Biochemist: The target is phosphopantetheine adenylyltransferase from Erysipelotrichaceae: MRTGVFAGSFDPPTKGHEDIIERASQLFDRVIVMVSPNSAKHGMFTTEQKMKWLQVMTEDLDNVEIALCDGLTIARARELGGTVLIRSMRNEGDYLSEANNAWLNASMKQGMDTLFLIGKPEHSLISSSNVRELLKYNQSIEFLVPACVFEDLQPQFVHQAD

The starting binder is a nanobody: QVQLVESGGGVVQPGRSLRLSCAASGFTFGVLFMGWYRQAPGKQRELVASILISGDRTNYADSVKGRFTISRDNSKNTMYLQMNSLKPEDTAVYYCATLLLEGGILRTYWGQGTQVTVSS

Modelled complex:
């Protein structure tokens, strides 16, 4: 049984993430999408919000589960039954750092191998950081994020609490 | 365990209103959100309204904004969906759902569903 683990901050999830998760679900018997808890000082969105988005994005994928990463990523992946780490590679610039990290992860006593999925060309410029920057300046994010993220973050329904 | 029981569905004419209820029990910890989904025949299930428990934030699908209102009564562990100005396109089975974090894994619990039919 092959269980792929795709870990990240997902702050917020992007169309790139959505694509990788869907493709991973077709390659593995089970996929765990693992969310790093925000340091409350560094994330734009709460862990709860990010997990809600990931759940909605994946609810039609029967073999995908959403999990919280509390602590070291590889240890938590092993604890949940993970056998392979999944990473995306958007461009050549990712190669050295990703390869080094993959070898470090494989070298640990309870380590595991890493499978890379090459991102679609149209997603090469999409990142959570770019989405966060556009949100700061009230710019549209519709083509960068999954529909459920866009619906929750459309500028601006003024909620009655404000 | 967790049990969700929907009520309030029925057959109504376009332009009329319905109020759905979801009585919830069996929760202990880790509720992240509660929401209403719907599924029309031959279509994928879609989230139409939700409350994120942290911060009490509500969200709506574009197709229902301004017509549907989600609310909850914590003293009764009950969630509601007020559906106004109903259209034939709103015809579906409506499911109440809750997301719990159990042992660090997100689990979804569903009600049995209640049929809403809007016919001209």
């Amino acid at each position: 049984m092959r269980t792929g683990v795709f870990a990240g901050s997902f702050d917020p999830p992007t169309k790139g993430h959505e694509d990788i998760i869907e493709r991973a679900s077709q390659l593995f018997d089970r996929v765990i999408v693992m969310v790093s808890p925000n340091s409350a000082k560094h994330g734009m969105f709460t862990t709860e919000q990010k997990m809600k988005w990931l759940q909605v994005m994946t609810e039609d994928l029967d073999n995908v589960e959403i999990a919280l990463c509390d602590g070291l990523t590889i240890a938590r992946a092993r604890e949940l039954g993970g056998t392979v780490l999944i990473r995306s590679m958007r461009n050549e610039g990712d190669y050295l750092s990703e390869a080094n990290n993959a070898w470090l992860n494989a070298s640990m006593k309870q380590g595991m191998d890493t499978l890379f999925l090459i991102g679609k060309p149209e997603h090469s410029l999409i990142s959570s950081s770019n989405v966060r920057e556009l949100l700061k300046y009230n710019q549209s994010i519709e083509f960068l994020v999954p529909a459920c993220v866009f619906e929750d973050l459309q500028p601006q329904f003024v909620h009655q609490a404000d | 365990q967790v049990q969700l029981v929907e009520s309030g569905g029925g057959v109504v004419q376009p332009g009329r209103s319905l109020r759905l209820s979801c009585a919830a029990s069996g929760f202990t910890f880790g509720v992240l959100f509660m929401g209403w989904y719907r599924q029309a025949p031959g279509k994928q299930r879609e989230l139409v309204a939700s409350i994120l428990i942290s911060g009490d934030r509500t969200n709506y699908a574009d197709s229902v904004k301004g017509r549907f209102t989600i609310s909850r009564d914590n003293s009764k562990n009950t969630m509601y969906l007020q559906m106004n100005s109903l259209k034939p396109e709103d015809t579906a089975v409506y499911y109440c759902a809750t997301l719990l974090l159990e042992g660090g894994i997100l689990r979804t619990y569903w009600g049995q569903g209640t049929q809403v039919t809007v016919s001209s």

Where do they meet?

Structural biologist: Numbering each chain sequentially, without an antibody scheme, the site spans the target's Glu48–Val56 helix, its Glu65–Leu68 strand and a patch around its Asp152. The binder's CDR1 and CDR2 loops meet the helix, while CDR3 pairs with the strand. All structures and outcomes here come from computation, not measurement.

Biochemist: In the binder, would aspartate in place of Phe33 and tyrosine in place of Leu106 loosen the hold? Phe33 touches target Lys52; Leu106 touches target Met51, Gln55 and Ile66.

Structural biologist: Yes, the predicted hold loosens. No reliable pose emerges, but both substitutions may disturb nonpolar packing.

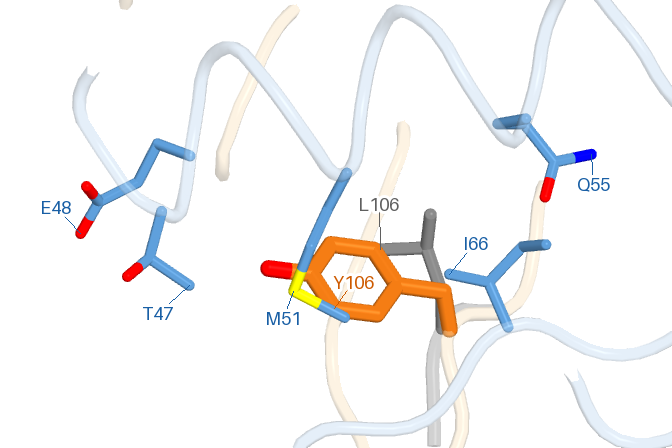
Tyrosine in place of Leu106, overlaid on the earlier pose near target Met51 and Ile66, with the old side chain gray, the new orange and target residues blue. Only one of the repeated predictions is pictured each time, with dashes for its possible hydrogen bonds; only those that persist from model to model count as bonds in the text.

Biochemist: Should tyrosine in place of Ser50 and glycine in place of Arg107 boost binding? Ser50 grazes target Lys52; Arg107 salt-bridges target Glu65.

Structural biologist: No, expect a decline. The placement is uncertain, though glycine cannot form that bridge and tyrosine may crowd the lysine.

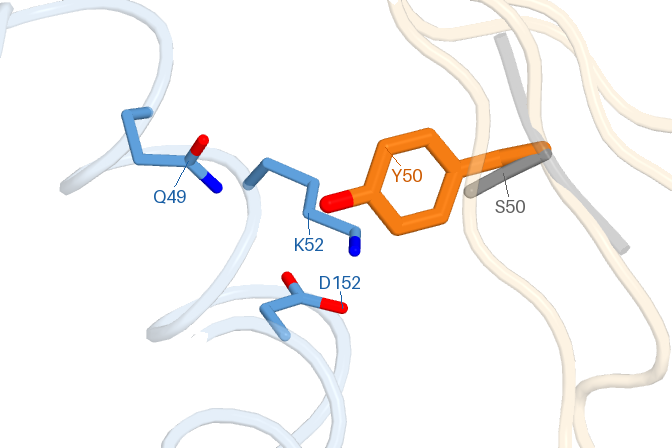
Tyrosine in place of Ser50, overlaid near target Lys52.

Biochemist: Is binding kept, gained or lost with lysine in place of Ser54 and glycine in place of Asp56? Neither original makes steady contact.

Structural biologist: A gain is predicted, making this the baseline for further steps. Lys54 packs against target Glu48, which binder Leu52 releases, and binder Arg57 hydrogen-bonds to target Asp152's backbone. The pair's more positive charge probably suits this acidic region.

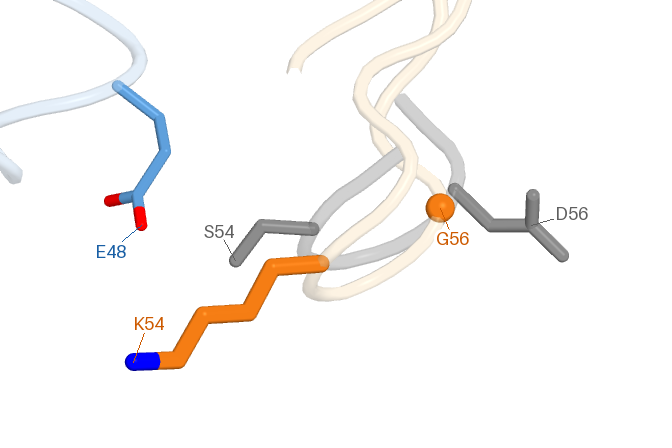
Lysine in place of Ser54 and glycine in place of Asp56, with target Glu48.

Biochemist: Would asparagine in place of Ser50, beside target Lys52, and valine in place of Ile105, against target Glu65 and Leu80, weaken the grip?

Structural biologist: Yes, the modelled grip weakens greatly, with no dependable pose. Valine may reach too little of the target, or asparagine may fit poorly.

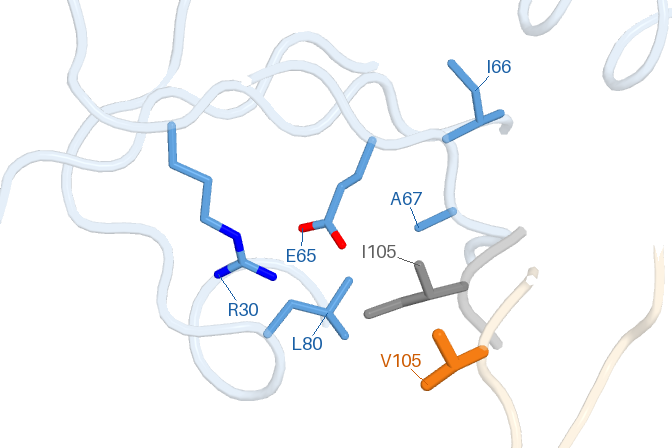
Valine in place of Ile105, overlaid near target Glu65 and Leu80.

Biochemist: Should I expect a boost from tryptophan in place of Leu52 and lysine in place of Asn59? Leu52 touches target Gln49; Asn59 hydrogen-bonds to target Asp152's backbone.

Structural biologist: No, expect a steep decline. The new contacts are unresolved; tryptophan may be too bulky, and lysine may forfeit that bond.

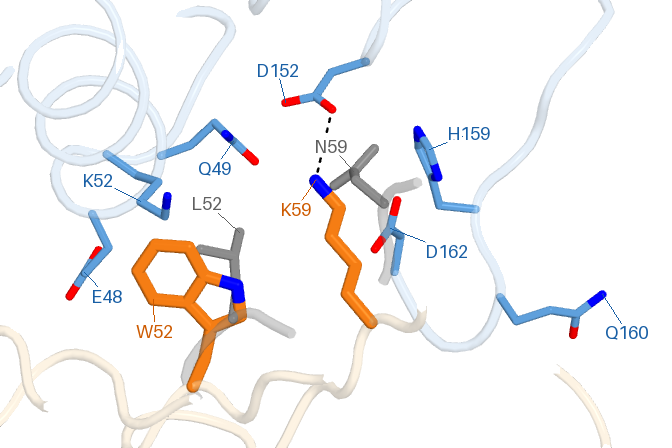
Tryptophan in place of Leu52 and lysine in place of Asn59, near target Gln49 and Asp152.

Biochemist: How does binding fare with threonine in place of Leu99 and lysine in place of Ile105? Leu99 rests on target Gln55, Ile105 on target Glu65 and Leu80.

Structural biologist: A large loss is predicted, without a settled pose. Both substitutions make nonpolar packing residues polar, which plausibly costs contact.

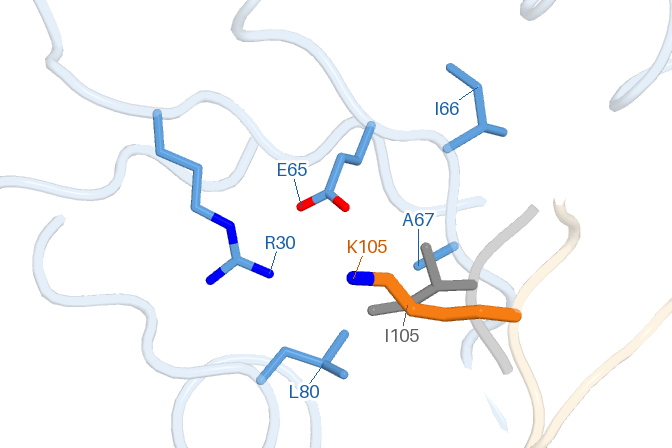
Lysine in place of Ile105, overlaid near target Glu65 and Leu80.

Biochemist: Would histidine in place of Arg57 and methionine in place of Leu106 loosen the hold? Arg57 bonds to target Asp152; Leu106 sits among target Met51, Gln55 and Ile66.

Structural biologist: Yes, the computed hold loosens sharply, and the placement is unclear. Histidine may lack the reach, and flexible methionine may pack less well.

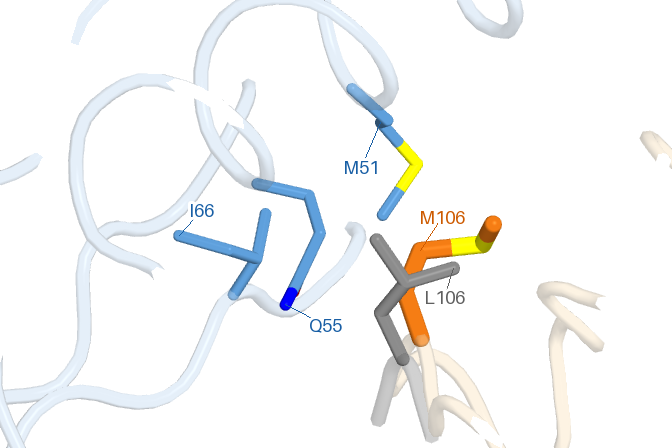
Methionine in place of Leu106, overlaid near target Met51, Gln55 and Ile66.

Biochemist: Should threonine in place of Arg57 and tyrosine in place of Asn59 improve binding? Both originals hydrogen-bond to target Asp152's backbone.

Structural biologist: No, expect a large drop. No convincing pose appears, perhaps because both bonds are disrupted together.

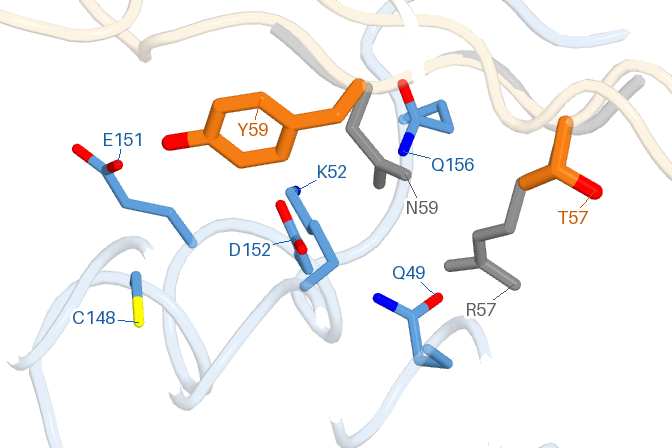
Threonine in place of Arg57 and tyrosine in place of Asn59, overlaid near target Asp152.

Biochemist: Is binding kept, gained or lost with lysine in place of Arg57 and tyrosine in place of Arg107? Those arginines engage target Asp152 and Glu65, respectively.

Structural biologist: A heavy loss is predicted. The arrangement is uncertain, but neutral tyrosine cannot keep the salt bridge, which may contribute.

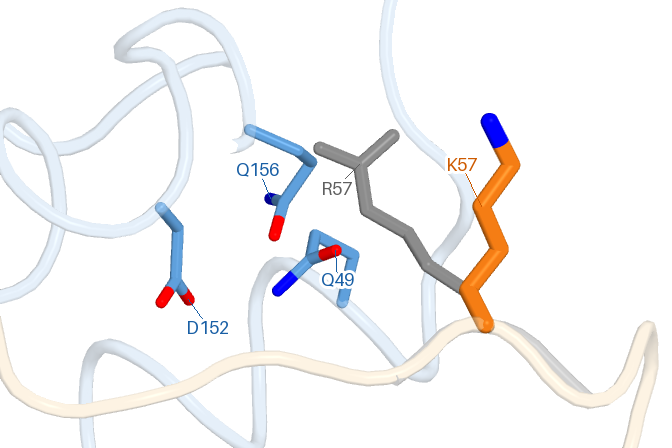
Lysine in place of Arg57, overlaid near target Gln49 and Asp152.

Biochemist: Would valine in place of Leu32, with isoleucine in place of both Leu52 and Leu100, loosen the hold? Leu32 touches target Glu48 and Met51, Leu52 target Gln49, and Leu100 nothing consistently.

Structural biologist: No, the predicted hold tightens, and this becomes the baseline. Val32 keeps only target Glu48, Ile52 adds target Lys52, and Ile100 still lacks a steady partner. Branching near the backbone may stiffen the loops, though no single substitution can be credited.

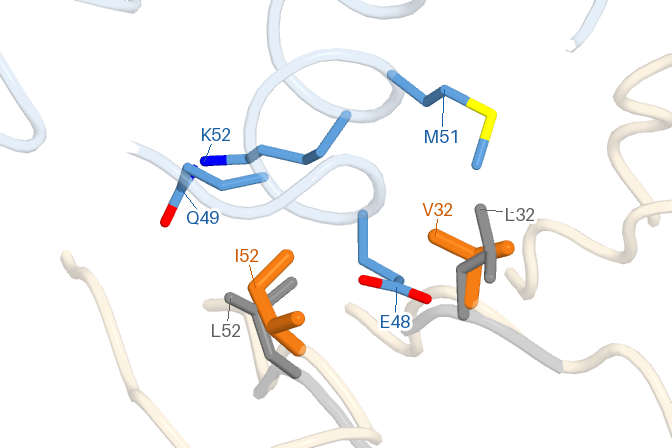
Isoleucine in place of Leu52 and valine in place of Leu32, near target Glu48 and Lys52.

Biochemist: Should serine in place of Met34 and lysine in place of Arg57 boost binding? Met34 has no stable target contact; Arg57 now only brushes target Gln49, Asp152 and Leu153.

Structural biologist: Yes, a large boost is predicted, giving a new baseline. Lys57 hydrogen-bonds to target Gln49, binder Ser50 bonds to target Lys52, and binder Phe33 adds target Gln55. Ser34 makes no steady contact but may let its neighbours settle. Lys57 also appears in the earlier losing pair, casting suspicion on Tyr107, although the backgrounds differ.

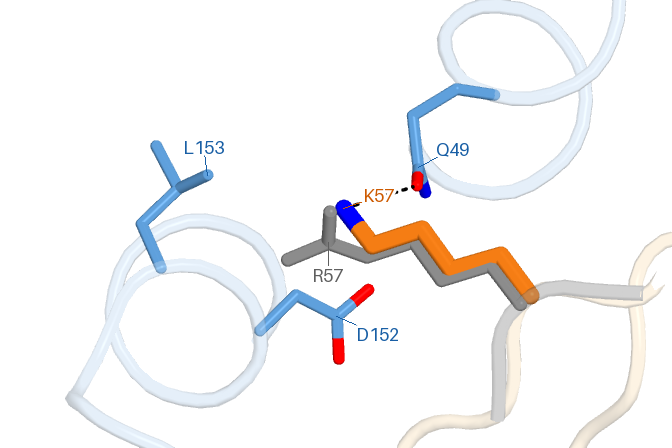
Lysine in place of Arg57, with target Gln49, Asp152 and Leu153.

Biochemist: Does binding hold, rise or fall with aspartate in place of Ser50, bonded to target Lys52, and asparagine in place of Lys54, against target Glu48?

Structural biologist: It is predicted to fall steeply. Asp50 salt-bridges target Lys52 and Asn54 hydrogen-bonds to target Glu48, but binder Tyr37 loses target Glu59, and binder Asn59 loses its bond to target Asp152. The added negative charge may suit this acidic surface poorly despite the local gains.

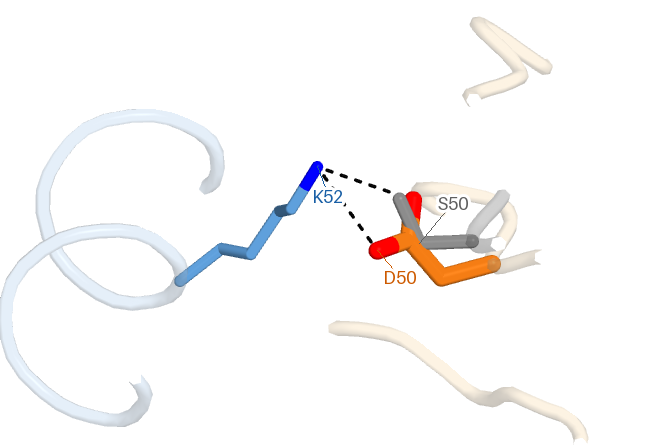
Aspartate in place of Ser50, with target Lys52.

Biochemist: Would arginine in place of Glu102 and aspartate in place of Gly103 weaken the grip? Glu102 lacks a steady partner; Gly103's backbone bonds to target Arg76.

Structural biologist: Yes, the modelled grip weakens. That bond survives, Arg102 finds no partner, and binder Val32 and Thr108 gain target Met51 and Gln55, respectively. The contacts don't explain the decline.

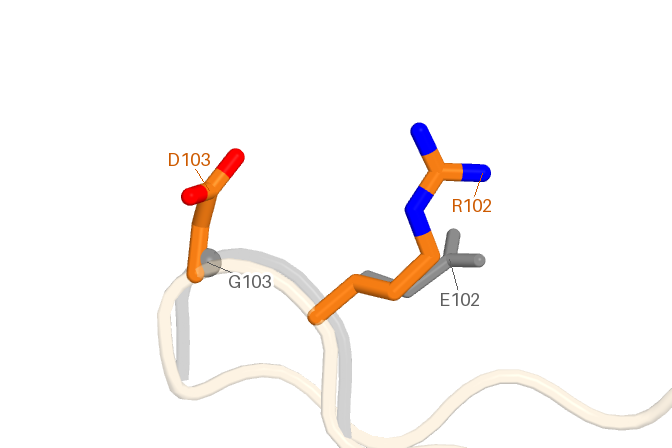
Arginine in place of Glu102 and aspartate in place of Gly103, with no target residue near enough to draw.

Biochemist: Should methionine in place of both Ile105 and Leu106 improve binding? Ile105 touches target Glu65 and Leu80; Leu106 touches target Met51, Gln55 and Ile66.

Structural biologist: No, expect a decline. Those contacts persist, and Met105 adds target Ala67, so the cause is unclear. Flexible methionines may cost more to immobilize.

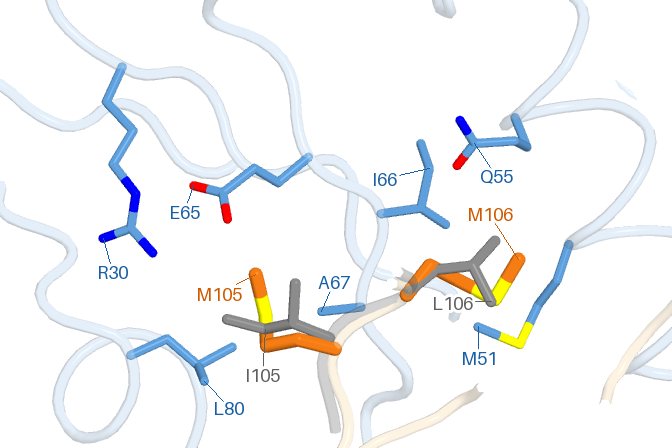
Methionine in place of Ile105 and Leu106, near target Met51, Ile66 and Leu80.

Biochemist: Is binding kept, gained or lost with phenylalanine in place of Leu101 and arginine in place of Gly104? Leu101 meets target Met51 and Leu68; Gly104 pairs with that leucine's backbone.

Structural biologist: A large loss is predicted, with no trustworthy pose. Extra bulk may keep the backbones from pairing.

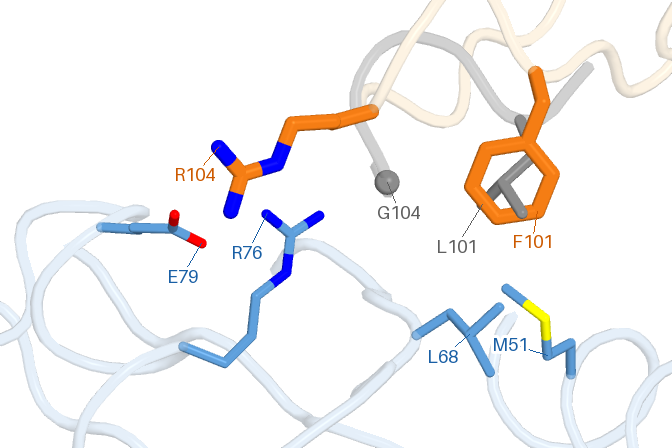
Phenylalanine in place of Leu101 and arginine in place of Gly104, overlaid near target Met51 and Leu68.

Biochemist: Would isoleucine in place of Phe33 and valine in place of Leu106 loosen the hold? Phe33 covers target Lys52 and Gln55; Leu106 meets target Met51, Gln55 and Ile66.

Structural biologist: Yes, the computed hold loosens greatly. The pose is unresolved, but smaller side chains may leave gaps along the helix.

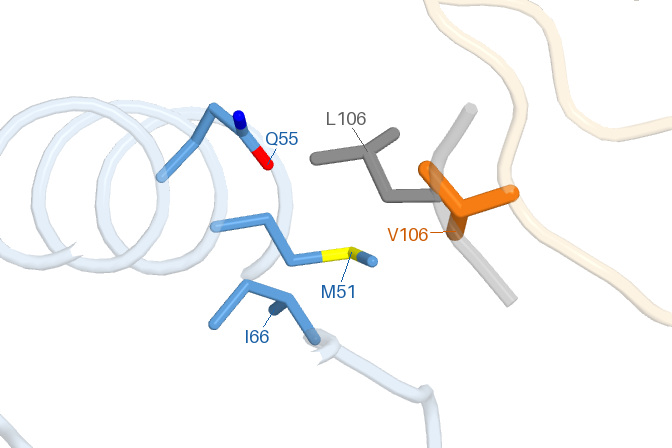
Valine in place of Leu106, overlaid near target Met51, Gln55 and Ile66.

Biochemist: Which design is best overall?

Structural biologist: The baseline carrying Val32, Ser34, Ile52, Lys54, Gly56, Lys57 and Ile100 has a confidently modelled interface and is predicted to bind far better than the start: QVQLVESGGGVVQPGRSLRLSCAASGFTFGVVFSGWYRQAPGKQRELVASIIIKGGKTNYADSVKGRFTISRDNSKNTMYLQMNSLKPEDTAVYYCATLILEGGILRTYWGQGTQVTVSS

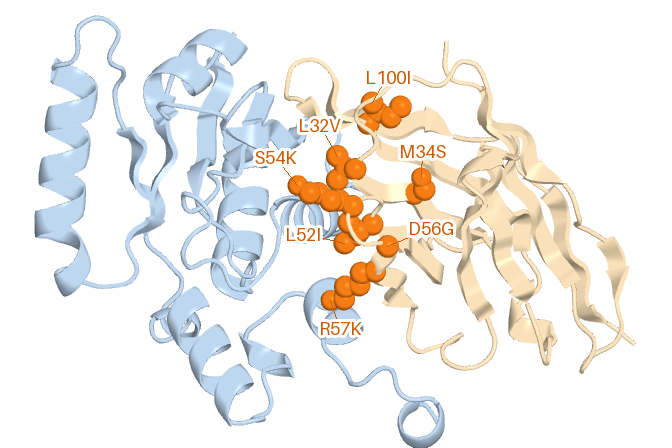
The final complex, with the target pale blue, the binder pale orange and substituted side chains as orange spheres.

Biochemist: What does this target want from a binder?

Structural biologist: The predictions favor closely fitting nonpolar side chains: binder Phe33 and Leu99 on the helix, Leu101 and Leu106 around target Met51, and Ile105 against target Leu80. Binder Gly104 and Leu106 pair their backbones with the target strand.

In CDR2 they favor positive charge and hydrogen bonding: Lys54 at target Glu48, Lys57 at target Gln49, small neutral Ser50 at target Lys52, and Asn59 at target Asp152. Framework Tyr37 bonds to target Glu59.

They disfavor making CDR2 more acidic, resizing CDR3's packing residues or making them polar, and replacing its glycines. Both steps replacing binder Arg107 also fare worse, although its salt bridge is absent from the final interface. Because the substitutions come in groups, each position's preference remains an inference.